Engineer: How can a nanobody grip a largely helical surface where oily and aromatic side chains lie among acids and bases? This site belongs to the histidine biosynthesis bifunctional protein HisIE.

The target sequence is: MDDSEIAYDERGLVPCVIQDWRSGEVLTLAYMNAQSLAATRRTGELHLWSRSRSELWRKGATSGNTQAVRAIRADCDGDSLLALVEPAGPACHTGERTCFYRGEIEPPAPHEALPALERTIAARARTAAAGSYTAQLLADPRLAGEKVREEAEEVTRAAREETDERVAEEAADVLYHLAVLLRGRGLALADAAEVLSGRRRGEGVVSEPRTDEDSLGHHD

The starting nanobody is: EVQLVESGGGLVQPGRSLTLSCAASGFSVSTNAVGWYRQAPGKQRELVAAIVGTLIKYADSVKGRFTISRDNAKNSIYLQMNSLRPEDTALYYCAKLGDPYNDDFFLVSARYWGQGTQVTVSS

A model of the two together, with the target as the first chain:
């Protein structure tokens, strides 16, 4: 992105949507100016402009909940920005995960399900002795693996024989048990997503194919 | 093939006890969520008790009176019903449930059912 394409308003500001790089959750909306953008690019940590205090603000400077920037994008007109970040903690000054916790929260959107699920799994991992189903699976990685296989079998059977709703239910069970299995290794669904993202970025260039693979060239 | 066969229902007097049994096949009761539902005449089927691993839940209306258990060697589940009341009169079903990732069996659906066993508490 060329910074000369940013359409600052008459106060030298541009709104910036801040989004979690791994989960896709929208964390907050804030304002940047040329100074805060330059500081962000220089440090790799999100810097904003406080409209109320008229000053540069490094996100998380007081709380420690800093936000490492992975990407900055501009909208089609250049009059708003999107910052993809890795937050060190809660994104809202109130301690909430995001600033968008008021209004029409129910029903939750489907895209919120997997991040919320993984937070629940992480909480169960910390409490280990609660007797919850997730805690039992985390204590027994072999059982978690057996459940992933079982639920995958159920998805394929449901796809042949049952309703769309039943297929979706079994697929949800696969996702849950897979998330628990990954958690047992300190991984998340986003780690699998990162592999998929890399496959899309990596196509189009193969100068030396792998000698032990039967791919002719490199493309799928 | 998943099958669930209930037994042990019957006519009992109020205050008495009854034990229901369910023989399961096609899946392991030790690694799956299982439970008991009941359906009174004119009512919807409701969860009574459920178990997965060491997690057990009861409906409020039966807590303290009913106990769910299982025998992994026989691949069977049981419902011990004590201090029976006329409002416990219902057709009782054994079921294989979905997994309760939020530890809330009331939010998961039953996936497979037995044919049910009738429990009648007279007067």
């Amino acid at each position: 992105m060329d910074d000369s394409e940013i359409a600052y308003d008459e106060r030298g500001l541009v709104p910036c949507v801040i989004q979690d790089w791994r989960s896709g959750e929208v964390l907050t909306l804030a304002y940047m100016n040329a100074q805060s953008l330059a500081a962000t690019r220089r440090t790799g940590e999100l810097h904003l402009w406080s409209r109320s205090r008229s000053e540069l603000w490094r996100k998380g400077a007081t709380s420690g909940n800093t936000q490492a920037v992975r990407a900055i994008r501009a909208d089609c007109d250049g009059d708003s920005l999107l910052a993809l970040v890795e937050p060190a903690g809660p994104a809202c000054h109130t301690g909430e995960r995001t600033c968008f916790y008021r209004g029409e929260i129910e029903p939750p959107a489907p895209h919120e399900a997997l991040p919320a699920l993984e937070r629940t799994i992480a909480a169960r991992a910390r409490t280990a002795a609660a007797g919850s189903y997730t805690a039992q699976l985390l204590a027994d990685p072999r059982l978690a693996g057996e459940k992933v296989r079982e639920e995958a079998e159920e998805v394929t059977r449901a796809a042949r024989e049952e309703t769309d709703e039943r297929v979706a239910e079994e697929a949800a069970d696969v996702l849950y048990h897979l998330a628990v299995l990954l958690r047992g290794r300190g991984l998340a669904l986003a780690d699998a997503a990162e592999v998929l993202s890399g496959r899309r970025r990596g196509e189009g260039v193969v100068s030396e194919p792998r000698t032990d693979e039967d791919s002719l060239g490199h493309h799928d | 093939e998943v099958q669930l066969v209930e037994s042990g229902g019957g006519l009992v007097q109020p205050g008495r006890s009854l034990t229901l049994s369910c023989a399961a096949s096609g899946f392991s009761v030790s690694t799956n969520a299982v439970g008991w539902y009941r359906q009174a005449p004119g009512k919807q089927r409701e969860l009574v008790a459920a178990i997965v691993g060491t997690l057990i839940k009861y409906a409020d209306s039966v807590k303290g009176r009913f106990t769910i258990s299982r025998d992994n060697a026989k691949n069977s589940i049981y419902l011990q019903m004590n201090s029976l009341r006329p409002e416990d009169t219902a057709l009782y079903y054994c079921a294989k449930l979905g997994d309760p990732y939020n530890d809330d069996f009331f939010l998961v659906s039953a996936r497979y059912w037995g044919q049910g066993t009738q429990v009648t508490v007279s007067s």

Analyst: No binder here has been made or tested, so all structures and binding effects are predictions. Numbering is sequential along each chain, without an antibody scheme. The residues we discuss up to 112 are the binder's, and those from 117 onward are the target's.

Engineer: How does the first trial, V52I and T54D in CDR2 with D99P in CDR3, compare with the start?

Analyst: It is predicted to outperform the start and becomes the current lead. D99 has a salt bridge to target K147 but sits near the acids E151 and D173. Proline gives up that bridge and rests against Y133, D173, Y176 and H177, plausibly replacing repulsion with a snug fit. I52 still meets Y133, D54 loses the hydrogen bonds to Q136, and binder L55 gains contact with G131. No single replacement can take the credit.

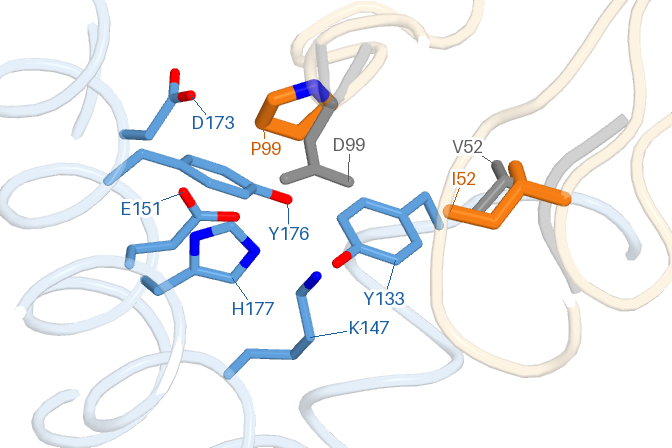
D99P and V52I are shown near target Y133, K147, D173 and H177, with old side chains gray, new ones orange and target residues blue. Each close-up shows one of several predicted models, with close polar atoms joined by dashes; only those that persist from model to model count as bonds in the text.

Engineer: Is D54T with Y101V predicted to be the better binder?

Analyst: No, it is predicted to be comparable, so the current lead stays. In CDR3, valine keeps tyrosine's contact with target Y176 but loses its hydrogen bond to D173. T54 only grazes G131 and Q136.

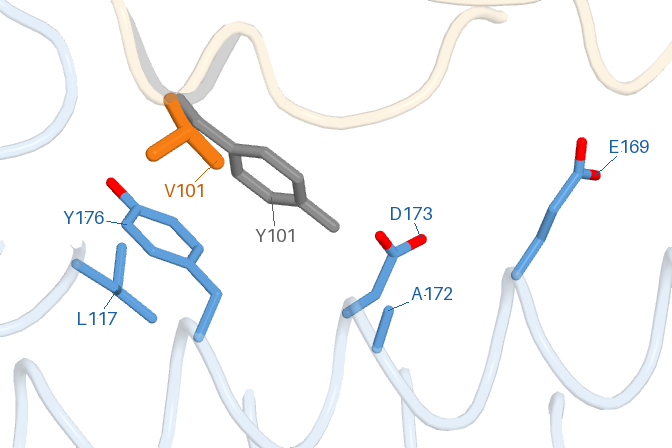
Y101V is shown near target L117, D173 and Y176.

Engineer: Do L55K, P99R and P100R improve binding over the current lead?

Analyst: No, predicted binding declines sharply. In the current lead, L55 lies against target G131, and both prolines meet Y133. Long, charged replacements may spoil that fit and loosen CDR3, but the variant cannot be placed reliably, so its contacts are unknown.

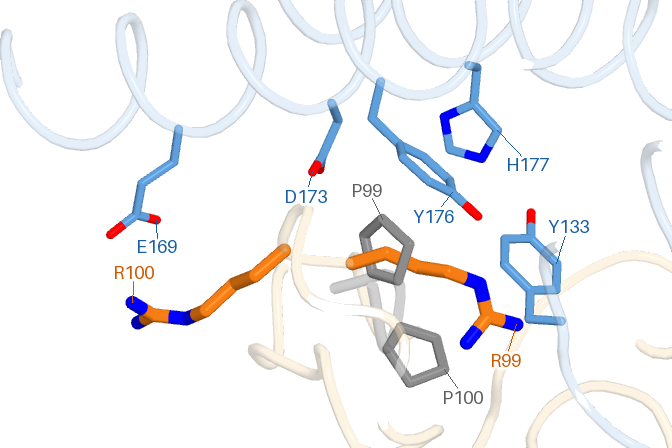
P99R and P100R are shown near target Y133, D173 and Y176.

Engineer: Would D54T, P99D and S109E be an improvement?

Analyst: No, they are a large predicted step backward, with no dependable bound arrangement. In the current lead, P99 contacts target D173 and S109 brushes E169, so acids at both positions might be repelled.

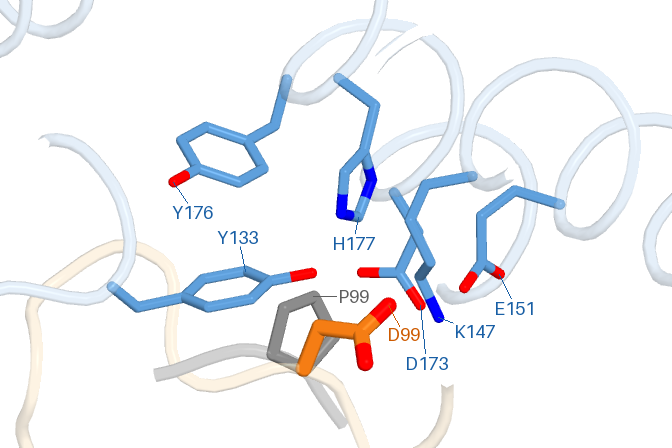
P99D is shown near target K147, E151 and D173.

Engineer: Is it true that I52V, D54T and Y101I would leave binding unaffected?

Analyst: No, binding is expected to rise, and this becomes the current lead. I101 gives up the hydrogen bond to target D173 but reaches L117 as well as Y176, a nonpolar contact that valine does not make. T54 now hydrogen-bonds to Q136, V52 keeps its contact with Y133, and binder Y112 gains a hydrogen bond to R166. Both packing and polar bonds may contribute.

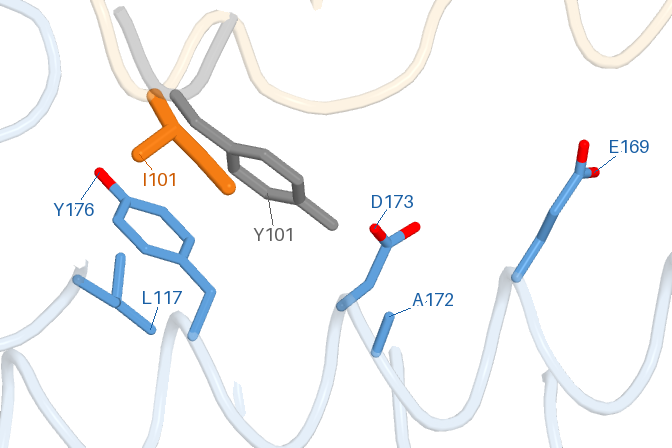
Y101I is shown near target L117, D173 and Y176.

Engineer: Tell me plainly whether L55Y, P99K and R111A help or harm.

Analyst: They harm predicted binding severely. Alanine cannot keep the salt bridges from R111 in CDR3 to target E169, E170 and D173. The other replacements may disturb the L55 contact with G131 and the seat of P99 among aromatic rings. That is inference, since no trustworthy complex emerges.

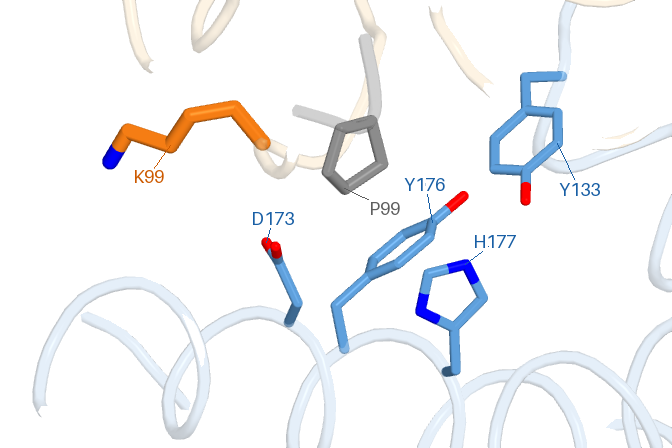
P99K is shown near target Y133, D173, Y176 and H177.

Engineer: How does G53K with K57Q, both in CDR2, compare in affinity?

Analyst: It is predicted to outperform the current lead and takes its place. G53 hardly reaches target Q136, whereas lysine lies along Y133, Q136 and L143, probably using its hydrocarbon stem. Neither residue at 57 holds a steady contact, which points toward 53 without isolating it. The gain comes despite binder R111 losing its bridge to E170 and Y112 a hydrogen bond to E162.

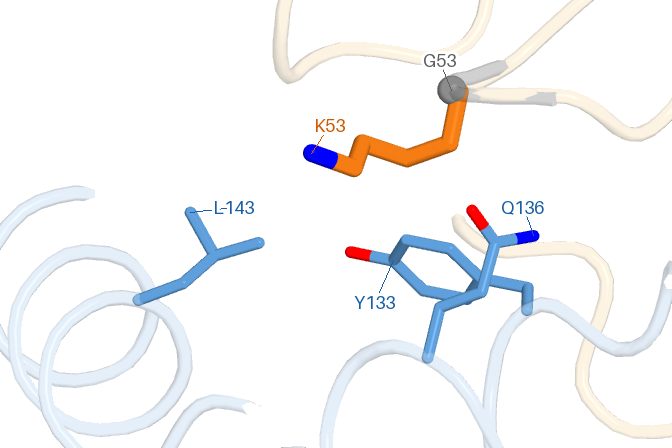
G53K is shown near target Y133, Q136 and L143.

Engineer: Is the variant with R111G and Y112L the better binder?

Analyst: No, it is predicted to be worse. Glycine loses arginine's salt bridges to target E169 and D173, while leucine loses tyrosine's hydrogen bonds to E154, R157 and R166 and finds no lasting partner. Removing a positive charge beside R166 apparently does not compensate.

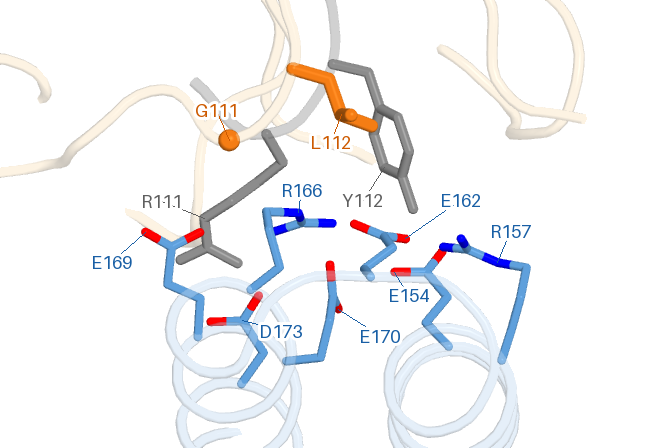
R111G and Y112L are shown near target E154, R157, R166, E169 and D173.

Engineer: Does binding improve with V52I, K53G and P99D?

Analyst: No, computed binding declines steeply. I52 still meets target Y133, but glycine surrenders lysine's packing, and D99 brings negative charge near E151 and D173. Binder I101 also loses contact with L117. A new salt bridge from binder K96 to E154 does not rescue the combination.

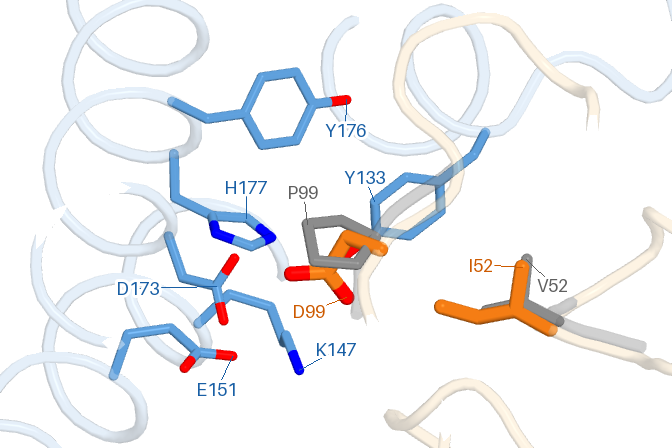
P99D and V52I are shown near target Y133, E151 and D173.

Engineer: Are N32D, K96R and Y112F an improvement on the current lead?

Analyst: No, they are a predicted step backward. N32 in CDR1 hydrogen-bonds to both target K147 and E150, while aspartate attracts the first and faces like charge at the second. R96 in CDR3 gains bridges to E150 and E154 but approaches the positive K147. F112 lacks the hydroxyl and loses tyrosine's hydrogen bonds. These costs seem to outweigh the added salt bridges.

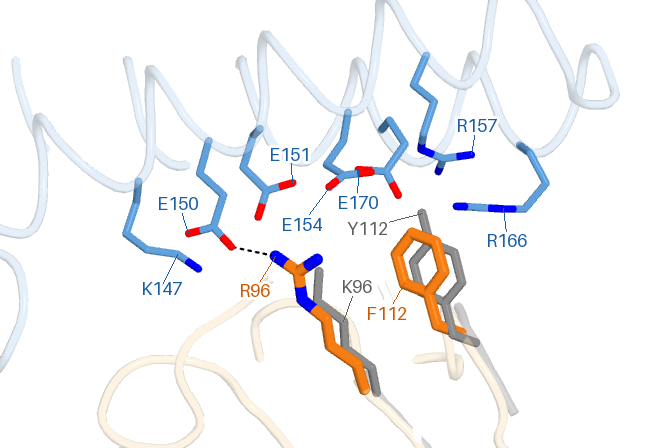
Y112F and K96R are shown near target K147, E150, E154 and R157.

Engineer: Would K53A, T54Q and P99D leave binding unaffected?

Analyst: No, modelled binding drops greatly. Q54 keeps a backbone hydrogen bond with target Q136, but A53 is too short to pack as lysine does. D99 bridges to K147 yet again sits near E151 and D173. Binder T31, N32 and I101 also lose contacts with L143, K147 and L117 respectively, suggesting a wider disturbance.

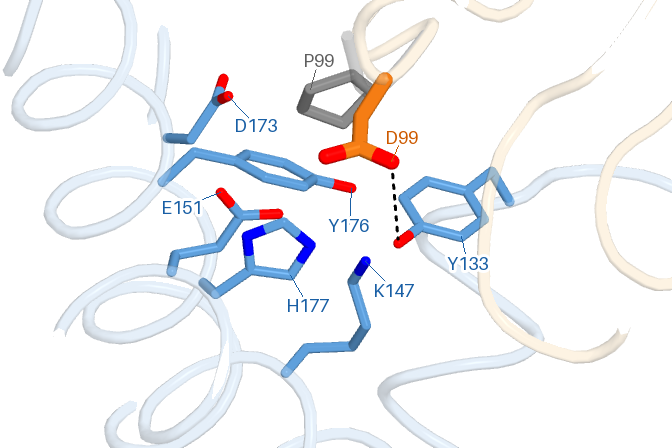
P99D is shown near target Y133, K147, E151 and D173.

Engineer: Do P99D, I101Y and S109D help or harm?

Analyst: They do great harm to predicted binding. The bound position is too uncertain to supply new contacts. Acids near target D173 and E169 may be repelled, and tyrosine may not reproduce the fit of I101 against L117.

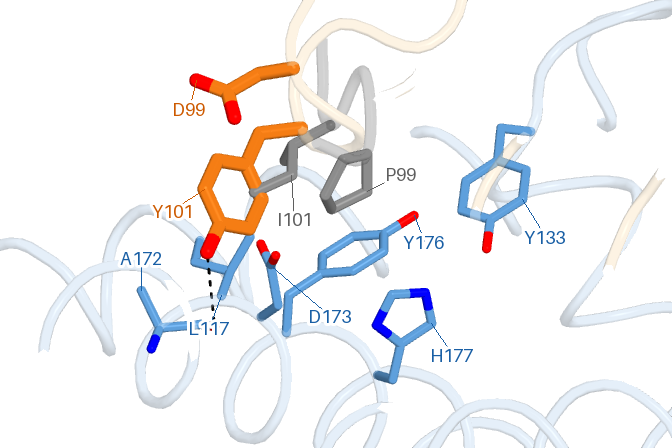
I101Y and P99D are shown near target L117, Y133, D173 and Y176.

Engineer: How does N32E with P99S compare with the current lead?

Analyst: It is predicted to fall far short. E32 bridges to target K147 but lies near the acids E150 and E151. S99 touches Y176 and hydrogen-bonds to H177, yet loses proline's packing against Y133 and D173. Binder T31 also loses its backbone bond with K147. Repulsion and poorer packing probably outweigh the gains elsewhere, including R111's bridge to E170.

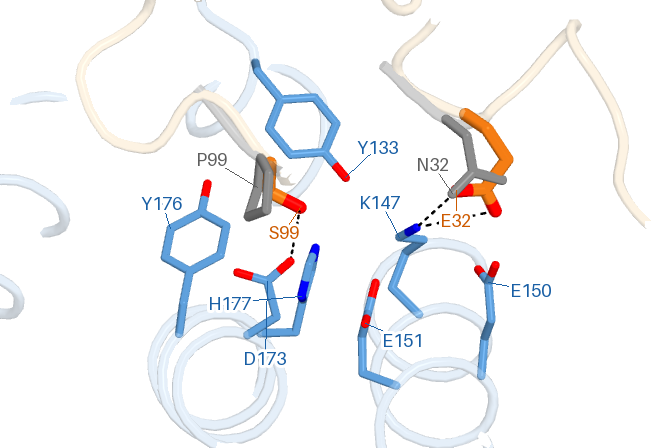
P99S and N32E are shown near target Y133, K147, E150 and H177.

Engineer: Is V52I with I101K predicted to bind better?

Analyst: No, it is predicted to be far worse. I52 retains contact with target Y133, but K101 leaves L117 and Y176 and finds no stable partner. Since an earlier lead tolerates I52, a charge at this nonpolar patch is the likelier cause.

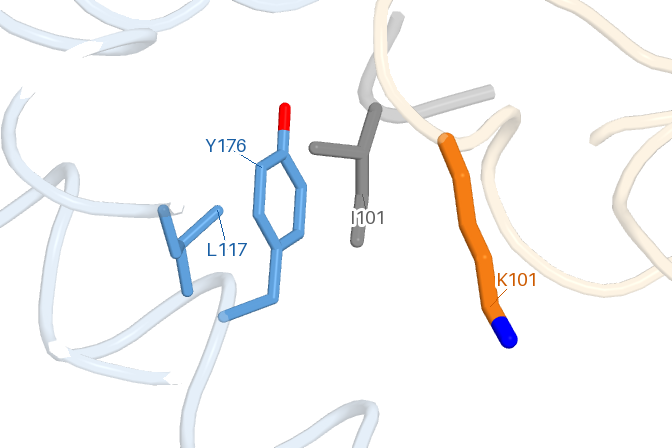
I101K is shown near target L117 and Y176.

Engineer: Which design ranks best overall?

Analyst: The current lead from the seventh trial, which differs from the start by G53K, K57Q, D99P and Y101I. It is predicted to bind far better than the start, with a confidently modelled interface.

Its sequence is: EVQLVESGGGLVQPGRSLTLSCAASGFSVSTNAVGWYRQAPGKQRELVAAIVKTLIQYADSVKGRFTISRDNAKNSIYLQMNSLRPEDTALYYCAKLGPPINDDFFLVSARYWGQGTQVTVSS

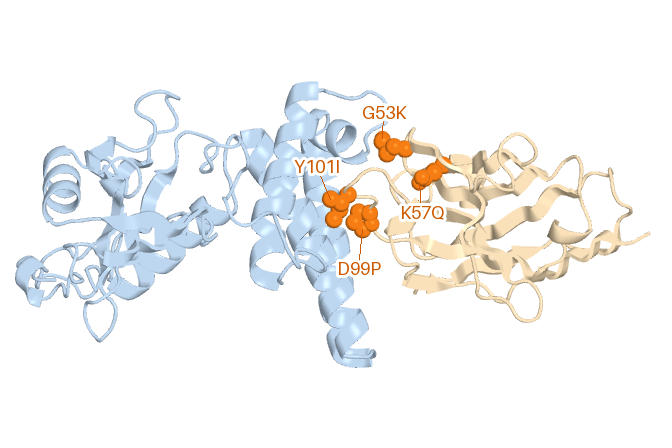
The final complex is shown with the target pale blue, the binder pale orange and side chains that differ from the start as orange spheres.

Engineer: What does this target want from a binder?

Analyst: The predictions favor close packing around target Y133 and Y176: prolines at binder 99 and 100, a branched nonpolar residue at 52, a long side chain at 53, and an aliphatic one at 101 that reaches L117. Around these they favor neutral hydrogen bonders at N32, T54 and Y112, with R111 facing E169 and D173. Binder D103 bridges to R124, though no trial varies it.

They disfavor charge at 99 or 101, acids at 32, and trimming 53 or 111, although each of these is judged alongside other replacements. On this surface, a salt bridge appears to be a poor bargain when it also brings like charges together.